Client: How does a nanobody get a grip on a surface where acidic and basic side chains sit among small hydrophobic patches? My target is glycerophosphoryl diester phosphodiesterase from Enterobacterales.

Target sequence: MALAARELWAGMTPPLLSSFEIEALEAAQAAAPELPRGLLLDKWREDWRELTTRLDCVSLHLNHKLLDETRVQEIKAAGLRILVYTVNQPQRAAELLRWGVDCICTDRIDDIGPHFQF

Starting nanobody: EVQLLESGGGEVQPGGSLRLSCAASGFTISSYRMSWYRQAPGKQREWVSTIESGGDTYYAESVKGRFTISRDNAKNTLYLQMSSLRAEDTAVYYCAALRVDYEENRDYRYWGQGTLVTVKP

Modelled complex:
């Protein structure tokens, strides 16, 4: 039931340094501020805008269950790419894409990205 | 050609003020997340302040209430007004710009060369 993650990922720019750990992103920013960073959230954080701004992130990577249309619109308005995981149902994927999500990841999320998550 | 050119650094006494400028060319700052960073000798670079393309501003806790970020879109210039300066504010200050272009699937990130601020002990 892996959905077309490859088809949706074709436009993403590697490498991307992504982490759930804020301290890891802080260290990456200090060591290599020129490299793109993404913040991963498995639970919603009300301070996501402050975090992504302070960490100078290019993307927000979310458990798809955290999103509704309003949240997608707010994140897009902040100038961030949105990646969602793990989406295995085609109707949910279509809904997310319609709202403006940039990338749908399925069972391949751990095989992609600079840390082998993306 | 893209450039960010910082200016306005110098020596100042504790409690003093400075205004840093960052003149941008080759792109329009109003479409970018514009930030100030600083790096003291022997330390890692740290984020200071950001103004988002929509105008919202954010500050590191260490500078809140003392520093004000602003921009003049007509002059394509970013500013950092620094007041109540302390010795620990001594650093090279860098201007940075970021815009994510999801249509072209690329990030545009630019850095200035820095301007030195020295707060005398």
């Amino acid at each position: 039931m892996a959905l077309a993650a490859r088809e949706l990922w074709a436009g993403m720019t590697p490498p991307l340094l992504s982490s759930f750990e804020i301290e890891a992103l802080e260290a990456a920013q200090a060591a290599a501020p020129e490299l793109p960073r993404g913040l991963l959230l498995d639970k919603w954080r009300e301070d996501w805008r402050e975090l992504t701004t302070r960490l100078d992130c290019v993307s927000l990577h979310l458990n798809h269950k955290l999103l509704d249309e309003t949240r997608v619109q707010e994140i897009k308005a902040a100038g961030l790419r949105i990646l969602v995981y793990t989406v295995n149902q085609p109707q949910r994927a279509a809904e997310l894409l319609r709202w403006g999500v940039d990338c749908i990841c399925t069972d391949r999320i751990d095989d992609i990205g600079p840390h082998f998550q993306f | 050609e893209v450039q960010l050119l910082e200016s306005g650094g110098g020596e100042v006494q504790p409690g003093g003020s400075l205004r840093l400028s960052c003149a941008a060319s080759g792109f329009t700052i109003s479409s970018y997340r514009m930030s100030w960073y600083r790096q003291a000798p022997g330390k890692q670079r740290e984020w200071v302040s950001t103004i988002e393309s929509g105008g919202d501003t954010y500050y590191a806790e260490s500078v809140k209430g003392r520093f004000t970020i602003s921009r003049d879109n007509a002059k394509n210039t970013l500013y950092l007004q620094m007041s109540s300066l302390r010795a620990e504010d001594t650093a090279v200050y860098y201007c940075a710009a970021l815009r994510v272009d999801y249509e072209e699937n690329r990030d545009y990130r630019y850095w200035g060369q820095g301007t030195l601020v020295t707060v005398k002990p």

Consultant: It has to pair charges and cover those patches without stranding polar groups away from water. All structures and binding effects here are computed rather than measured. Numbering runs sequentially along each chain, not by an antibody scheme. Each step is compared with the template, the best design so far.

Client: What does Thr50Arg in CDR2 do?

Consultant: Predicted binding is much weaker. Thr50 rests against the target's helical Thr53, and with arginine the nanobody cannot be placed reliably. A long, charged side chain may not fit there.

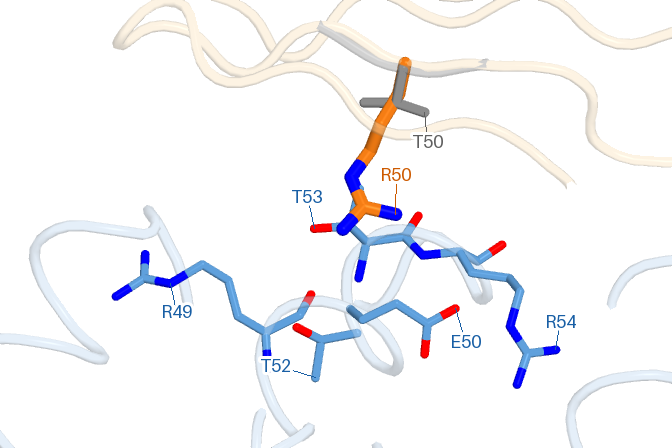
Thr50Arg overlaid on the template's pose, with the old side chain gray, the new one orange, and target residues, including Thr53 and Arg54, blue. Dashes in these pictures mark polar contacts in a single prediction; the description keeps to bonds found in a majority of the models.

Client: And Asp101Tyr in CDR3?

Consultant: It is expected to reduce affinity sharply. Asp101 only grazes target Arg81, and the variant has no dependable binding pose. So slight a contact does not explain the loss.

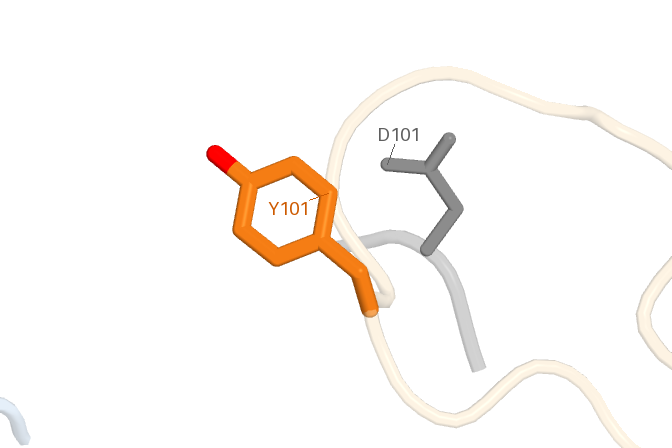
Asp101Tyr, with no target residue close enough to be drawn.

Client: What about Asp107Leu, in the same loop?

Consultant: Predicted binding is essentially unchanged, so the template stays. Asp107 lies against target Val58 and forms a salt bridge with target Arg81. Leucine instead touches the target's Met12, Pro36 and Val58, and binder Arg106 loses its backbone hydrogen bond to Arg81. Added hydrophobic contact may offset the polar losses.

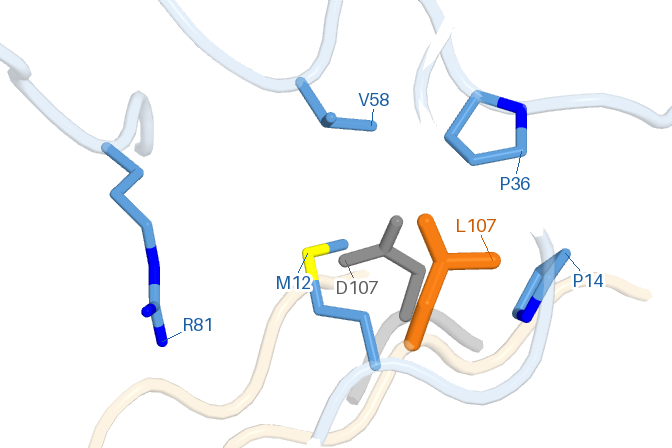
Asp107Leu beside target Met12, Pro36, Val58 and Arg81.

Client: And Asp107Tyr?

Consultant: This is predicted to be harmless, but no gain. Tyrosine lies against target Pro36, Val58 and Arg81, while the salt bridge and binder Arg106's backbone bond disappear. Again, packing seems to compensate.

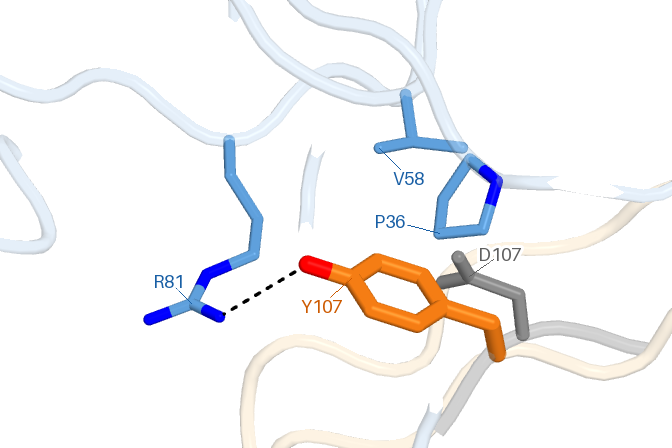
Asp107Tyr with target Pro36, Val58 and Arg81.

Client: How does Arg106Lys fare next door?

Consultant: It leaves predicted binding about the same, and arginine stays. Both residues hydrogen-bond to target Arg81 through their backbone, which probably explains why the swap is tolerated.

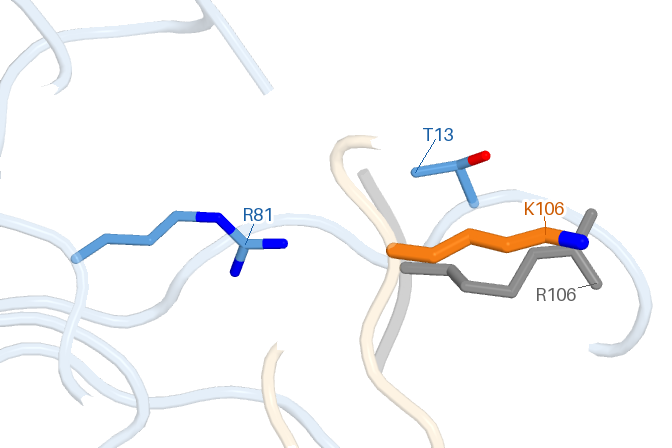
Arg106Lys near target Thr13 and Arg81.

Client: What happens with Arg109Tyr, further along CDR3?

Consultant: That is expected to hurt badly. Arg109 touches target Glu34 and grips target Asp56 through a salt bridge and a hydrogen bond to its backbone. Tyrosine yields no trustworthy pose. The charge pairing appears valuable, even with the target's positive Arg37 nearby.

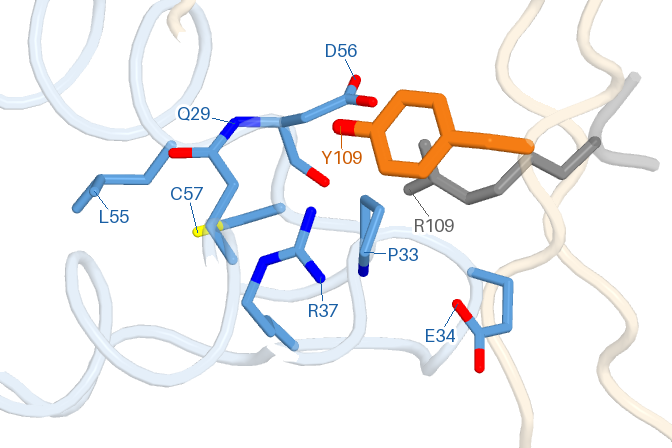
Arg109Tyr overlaid on the template's pose, near target Glu34, Arg37 and Asp56.

Client: And Tyr58Pro in CDR2?

Consultant: Predicted binding is greatly reduced. Tyr58 lies across Glu50 and Thr53 on a target helix, and the proline variant finds no convincing placement. Proline removes the aromatic ring and constrains the backbone, and either could matter.

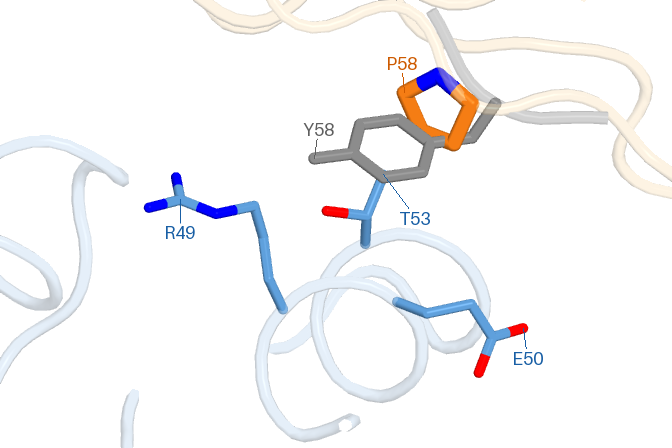
Tyr58Pro beside target Arg49, Glu50 and Thr53.

Client: What about Asp107Pro?

Consultant: Predicted binding is weaker. No reliable pose shows what replaces aspartate's contacts with target Val58 and Arg81. Since leucine and tyrosine manage without the charge, proline's shape or rigidity is the likelier cause.

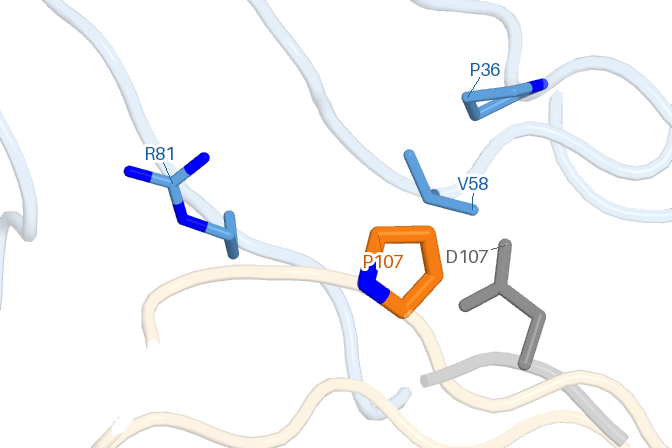
Asp107Pro with target Pro36, Val58 and Arg81.

Client: What does Tyr102Phe in CDR3 do?

Consultant: Predicted binding is much stronger, and this becomes the template. Tyrosine touches only target Lys76, whereas phenylalanine also reaches the target's Gly79, Leu80 and Arg81. Without a hydroxyl that needs water or a bonding partner, the ring can plausibly settle more closely against this surface.

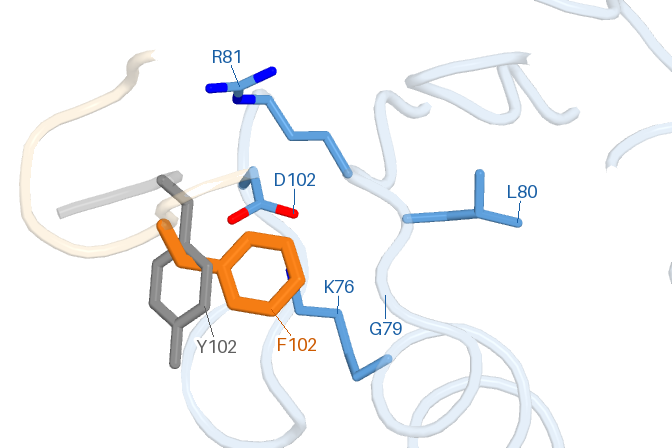
Tyr102Phe among target Lys76, Gly79, Leu80 and Arg81.

Client: With Phe102 in place, what about Leu98Tyr in CDR3?

Consultant: Predicted binding is effectively unchanged, so leucine stays. Either residue contacts target Val58. With tyrosine, binder Val100 and Asp107 lose touch with Val58, while Val100 reaches target Gly79, suggesting a rearrangement with no net benefit.

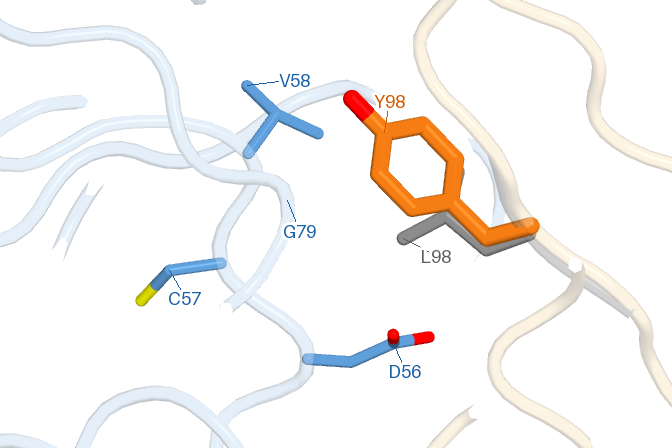
Leu98Tyr near target Asp56, Val58 and Gly79.

Client: And Tyr58Lys?

Consultant: It is predicted to be very harmful. The ring that covers target Glu50 and Thr53 is gone, and the complex becomes uncertain. Lysine could in principle pair with Glu50, but that possibility seems a poor substitute for a broad packing surface.

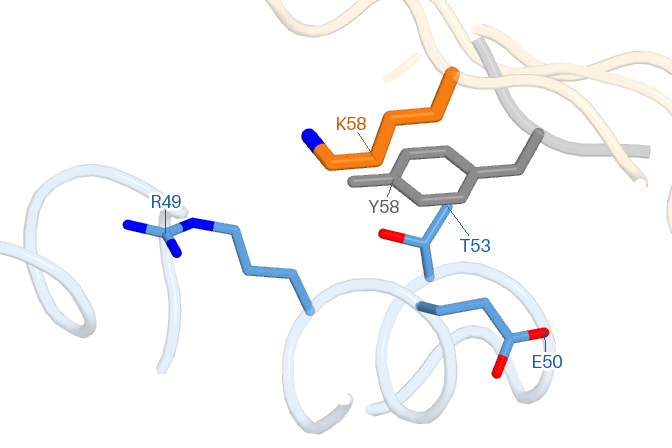
Tyr58Lys beside target Arg49, Glu50 and Thr53.

Client: How does Val100Gln in CDR3 fare?

Consultant: Expected affinity falls steeply. Valine nestles against target Val58 and Arg81, while glutamine gives no dependable pose. A longer, polar side chain probably suits this small patch poorly.

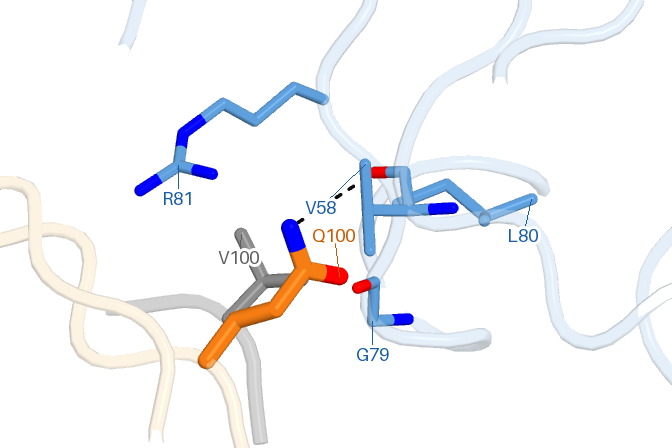
Val100Gln with target Val58, Gly79, Leu80 and Arg81.

Client: What about Asp107Ser?

Consultant: Predicted binding is far weaker. Serine loses the salt bridge and only brushes target Val58 and Arg81. Alongside leucine and tyrosine on the earlier template, this suggests that the position needs either a charge pair or enough bulk to pack, and serine offers neither.

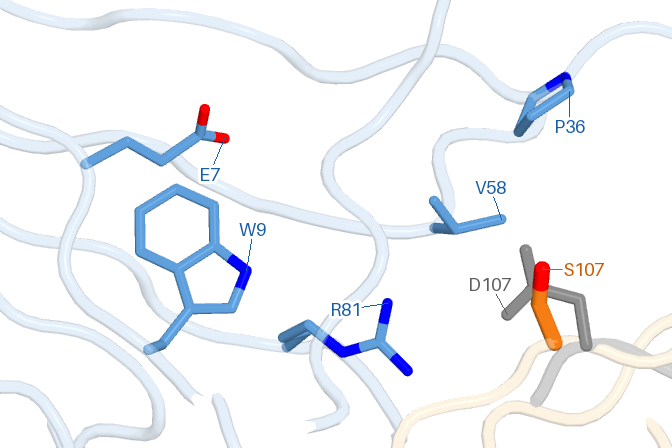
Asp107Ser near target Pro36, Val58 and Arg81.

Client: And Arg106Gly?

Consultant: The change is expected to hurt. The backbone hydrogen bond to target Arg81 is lost, as is the one that binder Asn105 makes to it in this template. Lysine keeps the backbone bond, so glycine's flexibility may be unsettling the loop.

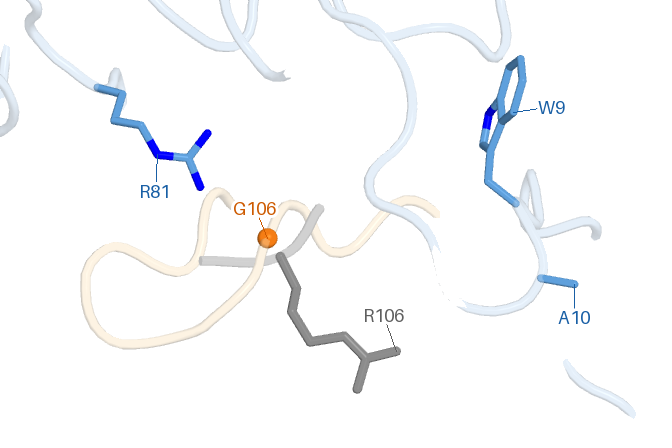
Arg106Gly with target Trp9, Ala10 and Arg81.

Client: What does Tyr58Leu do?

Consultant: Predicted binding is reduced. Leucine still touches target Glu50 and Thr53, and new contacts include a salt bridge from binder Glu52 to target Arg49. However, binder Tyr37 loses its hydrogen bond to target Asp56. Leucine seems only a partial replacement for the ring.

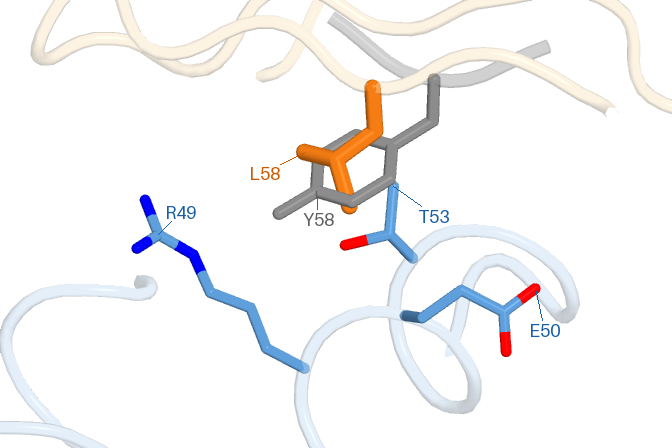
Tyr58Leu beside target Arg49, Glu50 and Thr53.

Client: And Glu52Asp in CDR2?

Consultant: Predicted binding is improved, and the change joins Phe102 in the template. Glutamate hydrogen-bonds to target Thr53, whereas the shorter aspartate gives up that bond and scarcely reaches target Arg49. The contacts do not account for the gain.

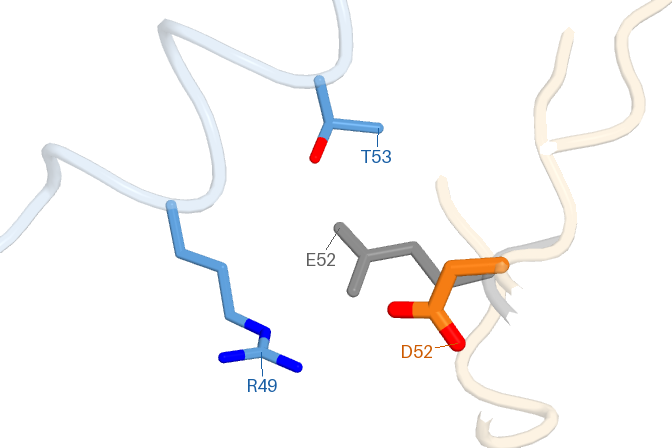
Glu52Asp near target Arg49 and Thr53.

Client: What about Val100Ile on that template?

Consultant: It is expected to reduce affinity greatly. Isoleucine keeps valine's contacts with target Val58 and Arg81, but binder Arg106 loses its backbone bond to Arg81, and binder Asp107 no longer touches Val58. One extra carbon may be enough to displace other parts of the loop.

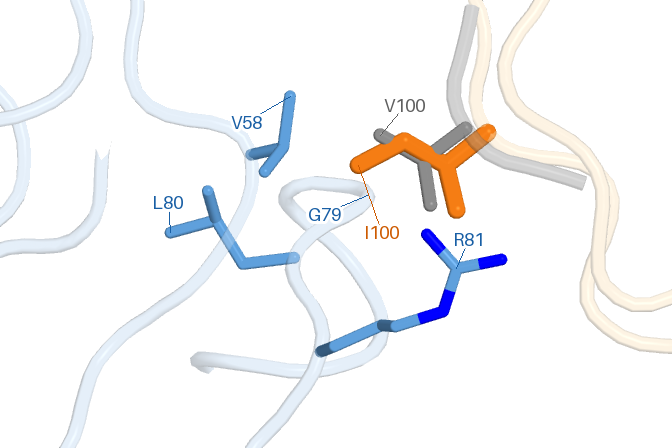
Val100Ile with target Val58, Gly79, Leu80 and Arg81.

Client: Which design comes out best overall?

Consultant: The one carrying Glu52Asp/Tyr102Phe. Its predicted binding is much stronger than the starting nanobody's, though confidence in the modelled interface is only moderate.

Final sequence: EVQLLESGGGEVQPGGSLRLSCAASGFTISSYRMSWYRQAPGKQREWVSTIDSGGDTYYAESVKGRFTISRDNAKNTLYLQMSSLRAEDTAVYYCAALRVDFEENRDYRYWGQGTLVTVKP

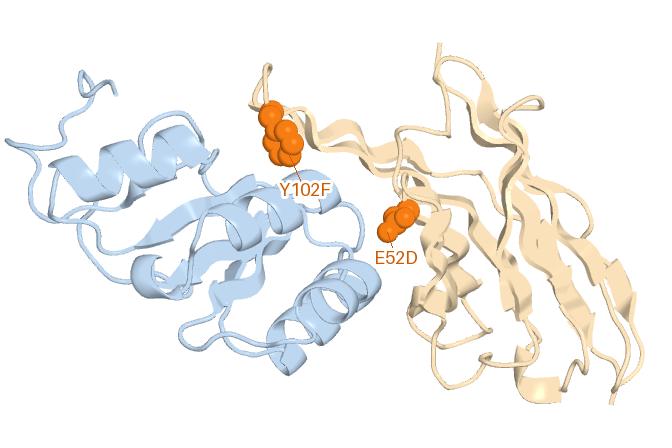
The whole final complex, with the target pale blue, the binder pale orange and the Glu52Asp/Tyr102Phe side chains as orange spheres.

Client: So what does this target want from a binder?

Consultant: Around the target's Val58 and Arg81, the predictions favor a closely fitted CDR3: phenylalanine at 102, compact valine at 100, and either aspartate or a bulky packing residue at 107. Leucine and tyrosine both serve at 98, as do arginine and lysine at 106. Asp101 is preferred over tyrosine, for unclear reasons.

At target Asp56, they favor keeping the binder's positive Arg109. Binder Arg33 and Tyr37 also bond to that aspartate, and framework residues Gln44, Trp47 and Trp111 add packing elsewhere, though no step tests these. Against the target helix bearing Thr53, CDR2 does best with small threonine at 50, short aspartate at 52 and aromatic tyrosine at 58.

The predictions argue against larger side chains at binder positions 50 and 100, losing the ring at 58 or the charge at 109, glycine at 106, and proline or serine at 107. Even conservative changes deserve care, since a single hydroxyl or carbon in CDR3 can shift predicted binding a long way.